Client: A phenylalanine stands out in this site on the target, the protein GrpE from Acholeplasmataceae, amid a stretch of greasy helical surface. I have a 64-residue minibinder aimed at it.

Target: MDEKDINNKEEIDLNETKVKEETKEDKKQAKKHKKDNLEIEKLTEEVKLYKESYLKSLAELENFKKRMNEEKIRDRKYAASNLITDLLMPLDQLKKVVEMETTDDKLKNFLIGFKMINDKIFDVLKDDGLNEIKSLNEKFDPNYHYAVEKENNKEKENGIVIEVIQNGYMYKDRILRPAMVKVNEWSENNNE

Starting binder: SKKKKKKIKKLKKIFKDAKEQEKALKKIKTSKDGRFIQAELRIGLKRFIRLLEKLIKALEKQEK

Here is the predicted structure of the unmutated complex.
Amino acid sequence: MDEKDINNKEEIDLNETKVKEETKEDKKQAKKHKKDNLEIEKLTEEVKLYKESYLKSLAELENFKKRMNEEKIRDRKYAASNLITDLLMPLDQLKKVVEMETTDDKLKNFLIGFKMINDKIFDVLKDDGLNEIKSLNEKFDPNYHYAVEKENNKEKENGIVIEVIQNGYMYKDRILRPAMVKVNEWSENNNE
Amino acid sequence: SKKKKKKIKKLKKIFKDAKEQEKALKKIKTSKDGRFIQAELRIGLKRFIRLLEKLIKALEKQEK
Repeated sequence: MDEKDINNKEEIDLNETKVKEETKEDKKQAKKHKKDNLEIEKLTEEVKLYKESYLKSLAELENFKKRMNEEKIRDRKYAASNLITDLLMPLDQLKKVVEMETTDDKLKNFLIGFKMINDKIFDVLKDDGLNEIKSLNEKFDPNYHYAVEKENNKEKENGIVIEVIQNGYMYKDRILRPAMVKVNEWSENNNE
Repeated sequence: SKKKKKKIKKLKKIFKDAKEQEKALKKIKTSKDGRFIQAELRIGLKRFIRLLEKLIKALEKQEK
């Protein structure tokens, strides 16, 4: 074996060993960086998804708050309507009684005084949004009127309210009770 | 609100007046013809006073 070949082989072996050790260490470092980059990419995608979910939840919360506020406003607007409806029964009864004729002078004087109280309570309720349903001489409307009696009078318009048996009331834009009415109903082609 | 408090004050005055009228009604000595009217007034007025009190309390609760 040539002395030159032995030296070259020994030098190559040393270089190859050193290169092999560096390559193994570099490969281990590169594998760790690739693993770290994949982990960063995965975590970045998760953060993006959570951010999108968070923004969606904020939008849903805002919409819920808006809806709850609108419902709260509506509930306050109509809070007294059930009690006002219940109050209408004794008010109607008392209104009928104060209009009755009597020969007892002491009772007559009492009825005048109580009529003033009845009128005052209706005035306060009107200011709060109570309105009587217009019925007499109006066209019958089943949304506002309840027909309890009928008359056939061809001298009057067909489908008109001709008598109010019990007053109907609205509170703001809600019907508390329909008017109970007598309706004029006839046919143009009457078999005489 | 200021407008709602004024309304409650008006209703409370009407409540007081209605209670005074109930007391006055008890003292009226009516004829036979007036007994039906007096009875109907007593029933209606008592119910009216009760419901008016409930309404006033409900309106006061909303102010708080």

Consultant: That is the target's F114, with F110 a helical turn away. The binder lays two helices, joined by a loop, along this surface. Every structure and outcome here is computed rather than measured. Each variant builds on the current lead, the best design so far, and is compared with it.

Client: Before I put K29L on the order sheet, does it hurt binding?

Consultant: Yes, predicted binding suffers badly. K29, in the binder's loop, only grazes the target's D104, yet with leucine no reliable complex emerges. So faint a contact doesn't explain the loss.

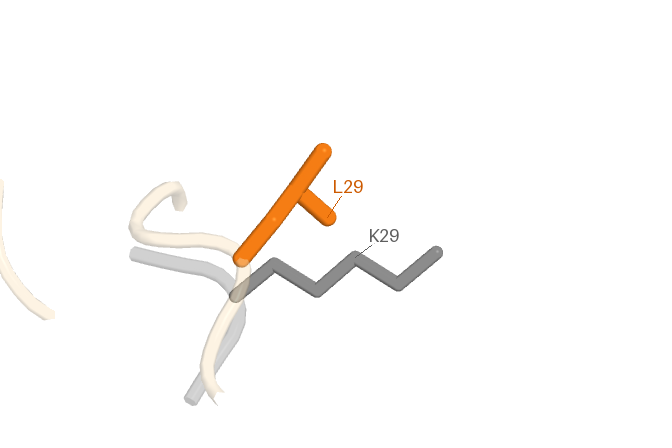
K29L, with no target residue near enough to draw; close-ups show old side chains in gray, new ones in orange and target residues in blue. Dashes in these pictures mark polar contacts in a single prediction; the description keeps to bonds found in a majority of the models.

Client: Does I14L reduce binding?

Consultant: No, binding is predicted to hold. In the first helix, leucine rests against the target's K120 and I121 just as isoleucine does, suggesting that either branching pattern fits. The starting design remains the current lead.

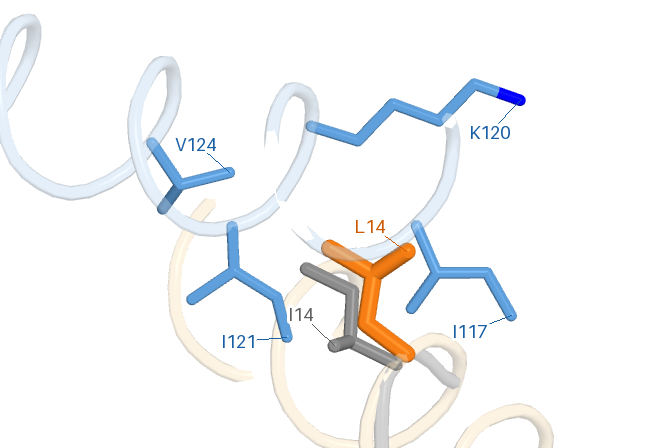
I14L beside the target's I117, K120, I121 and V124.

Client: Is E40M expected to enhance or reduce affinity?

Consultant: Expected to do neither. E40, in the second helix, hydrogen-bonds to the target's Q93 and touches V97. Methionine gives up the bond, keeps V97 and reaches M100, which the binder's F36 releases. It looks like an even trade, and isn't adopted.

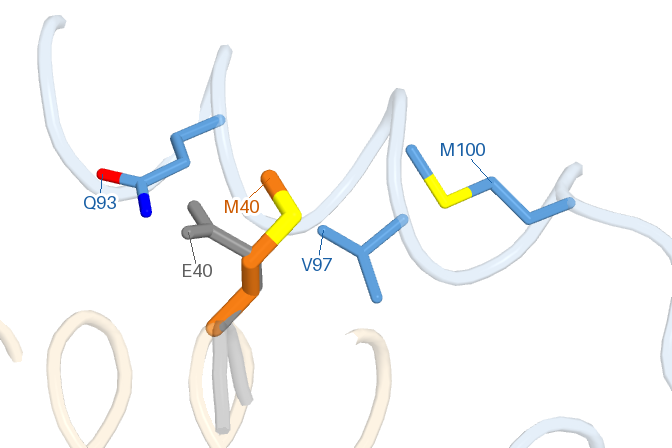
E40M with the target's Q93, V97 and M100.

Client: Is binding preserved with I28Q and G34N together?

Consultant: Yes, essentially preserved in the prediction. Loop residue 28 exchanges its contact with the target's F110 for a hydrogen bond to the K106 backbone. N34, in the second helix, bonds to the target's D104 and meets L107, where glycine hardly reaches. The binder's S31 loses its own bond to D104, so gains and losses may cancel. Neither substitution is kept.

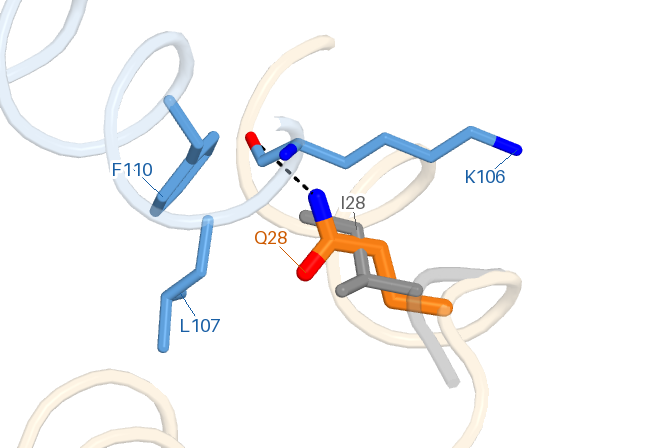
I28Q near the target's K106, L107 and F110.

Client: Could G44L weaken the interaction?

Consultant: Yes, the prediction is plainly weaker. G44, in the second helix, skims the target's P90, Q93 and L94. Leucine presses against Q93 and L94, but the binder's E40 loses Q93 and V97, and its R47 loses P90. The bulk may push those neighbours away.

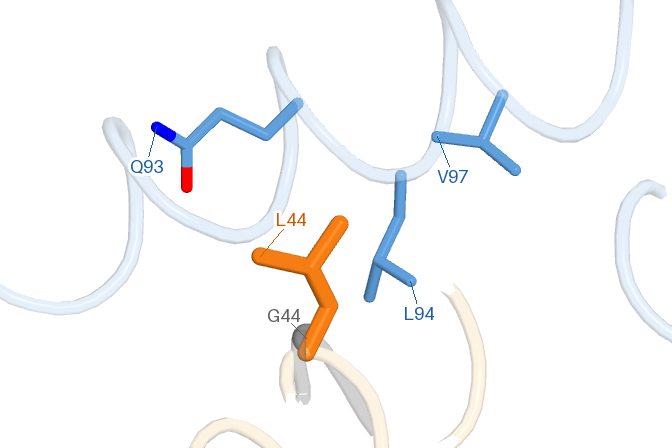
G44L facing the target's Q93, L94 and V97.

Client: Would G44A help or hurt?

Consultant: Help, according to the model. Alanine also contacts the target's Q93 and L94, and packing shifts around the phenylalanines: the binder's L25 and L41 gain F114, while A24 gains F110 as Q21 and L41 leave it. A methyl probably fills a gap too tight for leucine, and alanine favors a helix more than glycine does. This becomes the current lead.

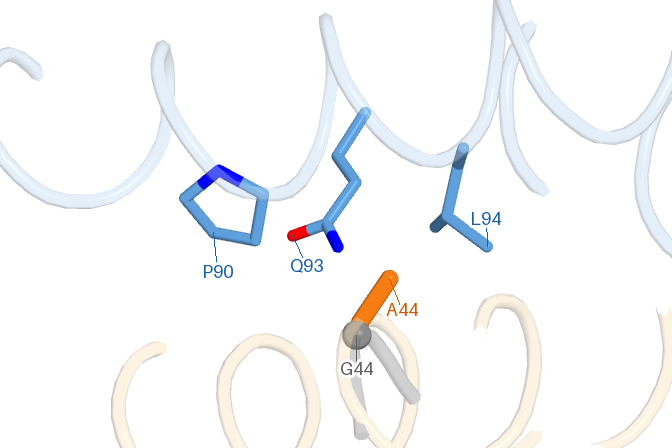
G44A facing the target's P90, Q93 and L94.

Client: Before I order L41Y, does it hurt binding?

Consultant: Yes, modelled binding suffers. L41, in the second helix, sits against the target's V97 and F114. Tyrosine adds L94, F110 and L111, but the binder's Q21 and L25 lose F114, and I37 loses L111. The ring seems to crowd out its neighbours, so we keep leucine.

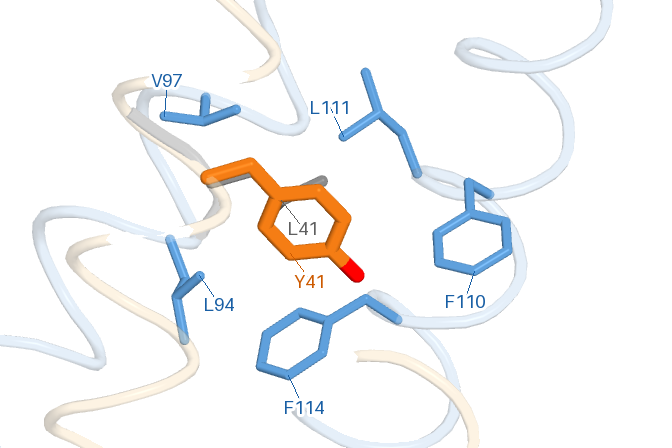
L41Y among the target's L94, V97, F110, L111 and F114.

Client: Does K10M with L11E reduce binding?

Consultant: Yes, the predicted reduction is large. Both original residues, in the first helix, lean on the target's V124, and the variant has no dependable placement on the target. A carboxylate against valine is a plausible cause, but the substitutions can't be separated.

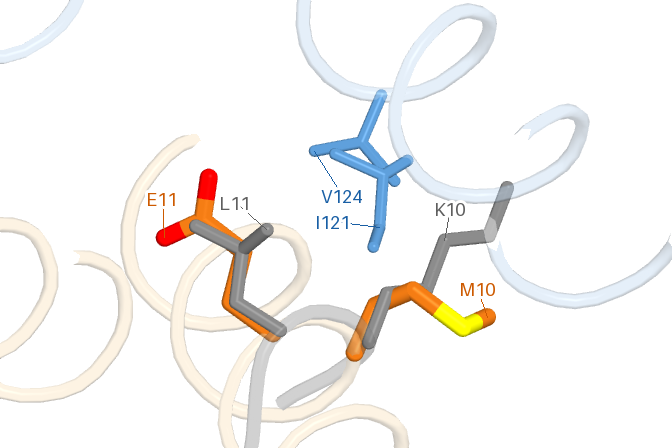
K10M and L11E near the target's I121 and V124.

Client: Is E40T with L41M expected to enhance or reduce affinity?

Consultant: Neither is expected. Threonine drops the hydrogen bond to the target's Q93 and touches V97. Methionine keeps V97 and F114 and spreads to L94, F110 and L111, while a few other binder contacts slip. Its flexible chain may fit more easily than tyrosine's ring. The current lead stands.

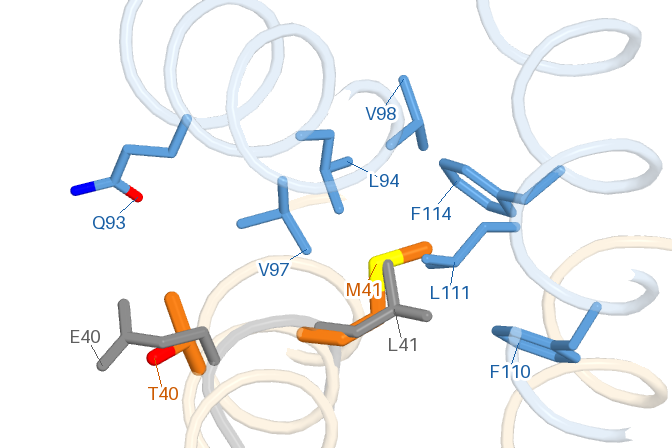
E40T and L41M with the target's Q93, L94, V97, F110, L111 and F114.

Client: Is binding preserved in the T30R, L41K variant?

Consultant: No, it's predicted to fall sharply. In the current lead, loop residue T30 touches the target's D104, and L41 lies on V97 and F114. The variant yields no trustworthy complex. Burying lysine's charge in that greasy patch would be costly, though arginine may share the blame.

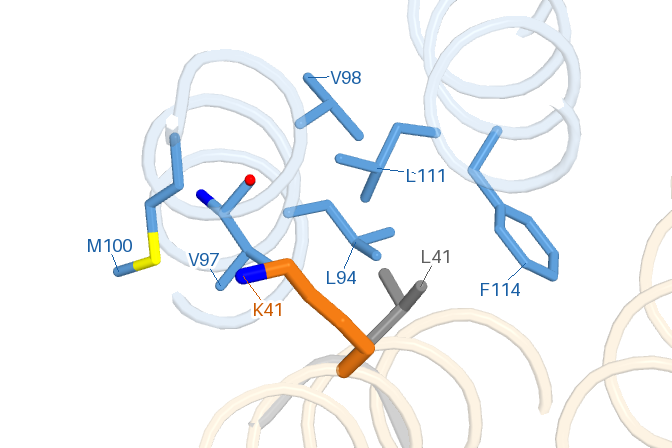
L41K laid onto the earlier design's pose, near the target's V97, L111 and F114.

Client: Could K29V with L41Y weaken the interaction?

Consultant: Yes, it likely weakens it greatly. Residue 29 goes from brushing the target's D104 to brushing K106. Tyrosine hydrogen-bonds to the V97 backbone and contacts L107 and L111, but leaves F114, and the binder's F36 and I37 lose M100. The predicted drop exceeds that for L41Y alone, hinting that the loop tolerates a hydrophobic residue at 29 poorly.

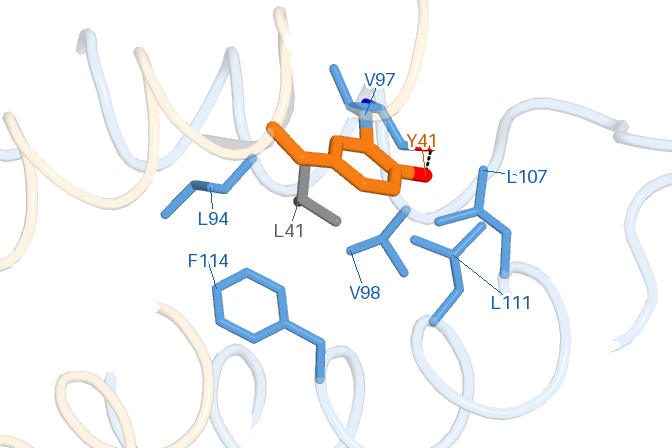
L41Y with the target's V97, L107, L111 and F114.

Client: Would I37L help or hurt?

Consultant: Hurt, and severely, in the prediction. I37, in the second helix, nestles against the target's M100, L107 and L111. Leucine gains V97 and T102 but loses L111; the binder's F36 also leaves M100, and F48 leaves I117. Isoleucine's shape may matter here, though these shifts only partly explain so large a fall.

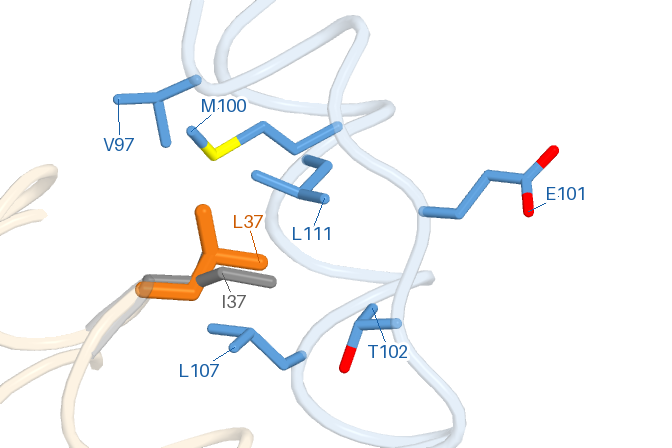
I37L among the target's V97, M100, T102, L107 and L111.

Client: Before A58F goes on the order sheet, does it hurt binding?

Consultant: No, it's predicted to help. A58, late in the second helix, scarcely reaches the target's L83. Phenylalanine covers A79, A80 and L83, although the binder's L25 loses F114. The small alanines probably leave room for a ring to extend the nonpolar interface. It joins G44A in the current lead.

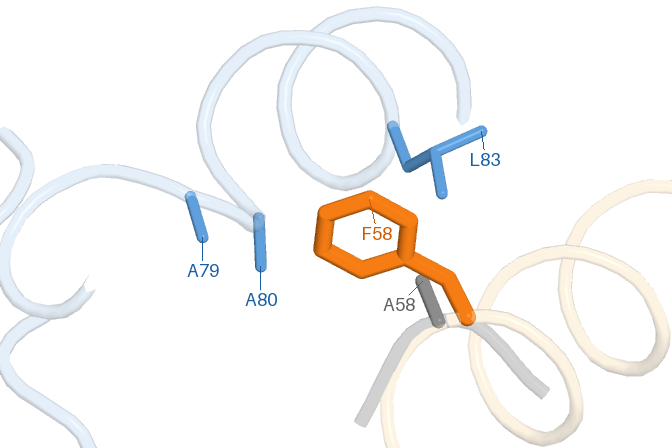
A58F against the target's A79, A80 and L83.

Client: Does L45A with L51K reduce binding?

Consultant: No, it increases predicted binding. Both sit in the second helix. Alanine keeps the target's F114 but releases L94; lysine keeps D86 and L87 but releases P90. The binder's D17 gains I117, Q21 gains G113 and L41 regains F110. Less bulk at 45 may let the helices settle, and lysine may suit acidic D86, though no salt bridge appears. Neither can be credited alone, and both enter the current lead.

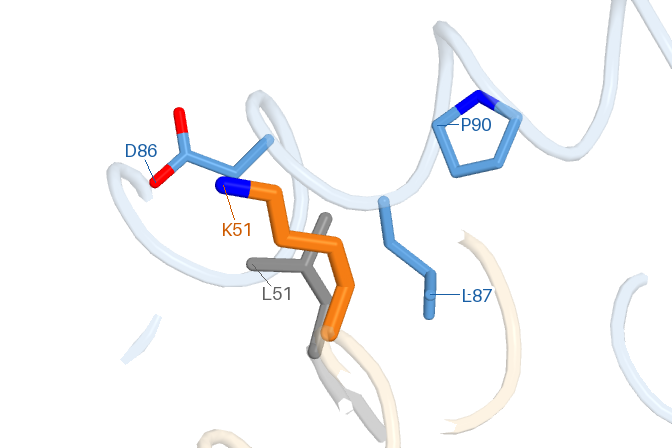
L51K beside the target's D86, L87 and P90.

Client: Is I28V with R47N expected to enhance or reduce affinity?

Consultant: Expected to do neither. The shorter valine in the loop holds the target's F110 but loses L107. In the second helix, asparagine replaces arginine's hydrogen bond to Q93 with a contact to P90. That bond again looks dispensable, but the pair isn't retained.

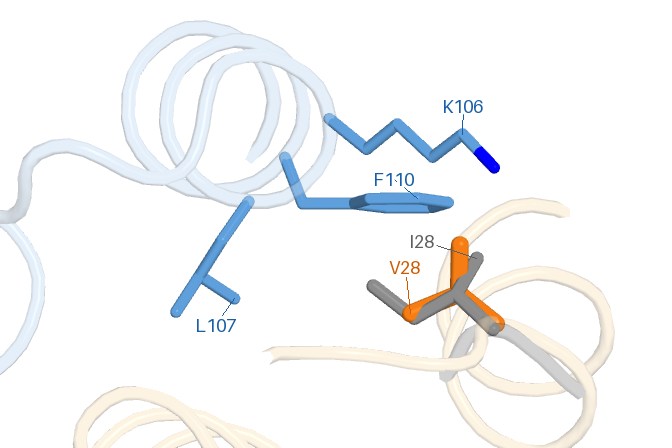
I28V near the target's K106, L107 and F110.

Client: Is binding preserved in the E22R variant?

Consultant: Yes, predicted binding is essentially unchanged. Glutamate and arginine at this first-helix position both merely graze the target's F114, which probably explains why reversing the charge matters so little. E22 stays.

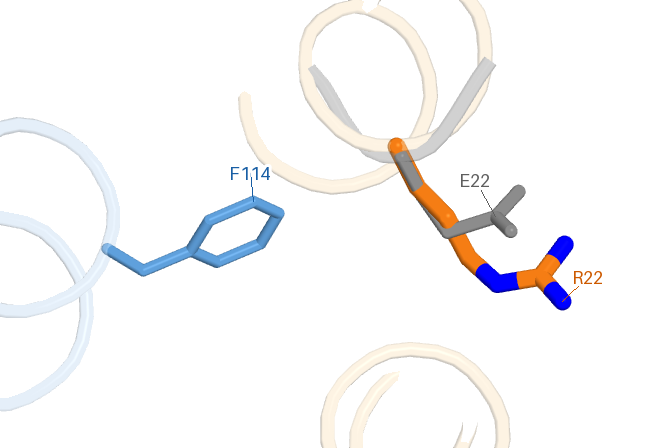
E22R near the target's F114.

Client: Which design comes out best overall?

Consultant: The one carrying G44A, L45A, L51K and A58F. It is predicted to bind far better than the start, with a confidently modelled interface.

Final binder: SKKKKKKIKKLKKIFKDAKEQEKALKKIKTSKDGRFIQAELRIAAKRFIRKLEKLIKFLEKQEK

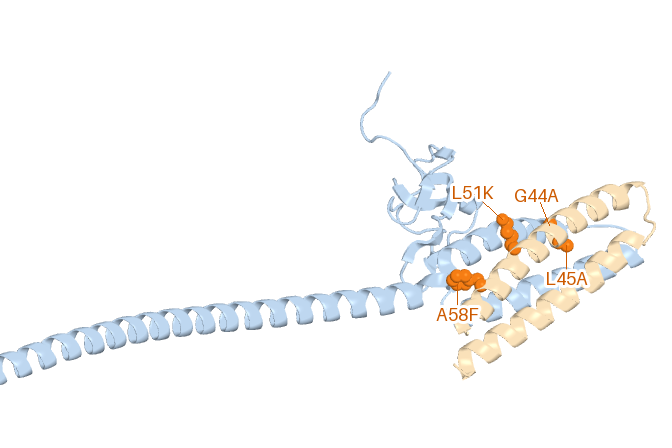
The final complex, with the target in pale blue, the binder in pale orange and side chains that differ from the start as orange spheres.

Client: What does this target want from a binder?

Consultant: The predictions favor a long, closely fitted nonpolar face. Keep the binder's isoleucine at 37 against the target's M100, L107 and L111, and an aliphatic chain such as leucine at 41 against V97, F110 and F114. Position 44 suits alanine opposite Q93 and L94, while 58 suits phenylalanine over A79, A80 and L83. Alanine at 45 and lysine at 51 are favored as a pair.

The binder's F48 and L55 extend that face across the target's L87 and L83, and K7 forms a salt bridge with D128, though none is varied here. Position 14 accepts isoleucine or leucine, and 22 and 40 are fairly forgiving.

The predictions argue against leucine at 37 or 44, tyrosine at 41, and hydrophobic replacements for K29. Charge at 11 or 41 is also suspect, though the evidence comes only from paired substitutions. Above all, they favor side chains sized to the available space, since extra contacts at one position can cost its neighbours theirs.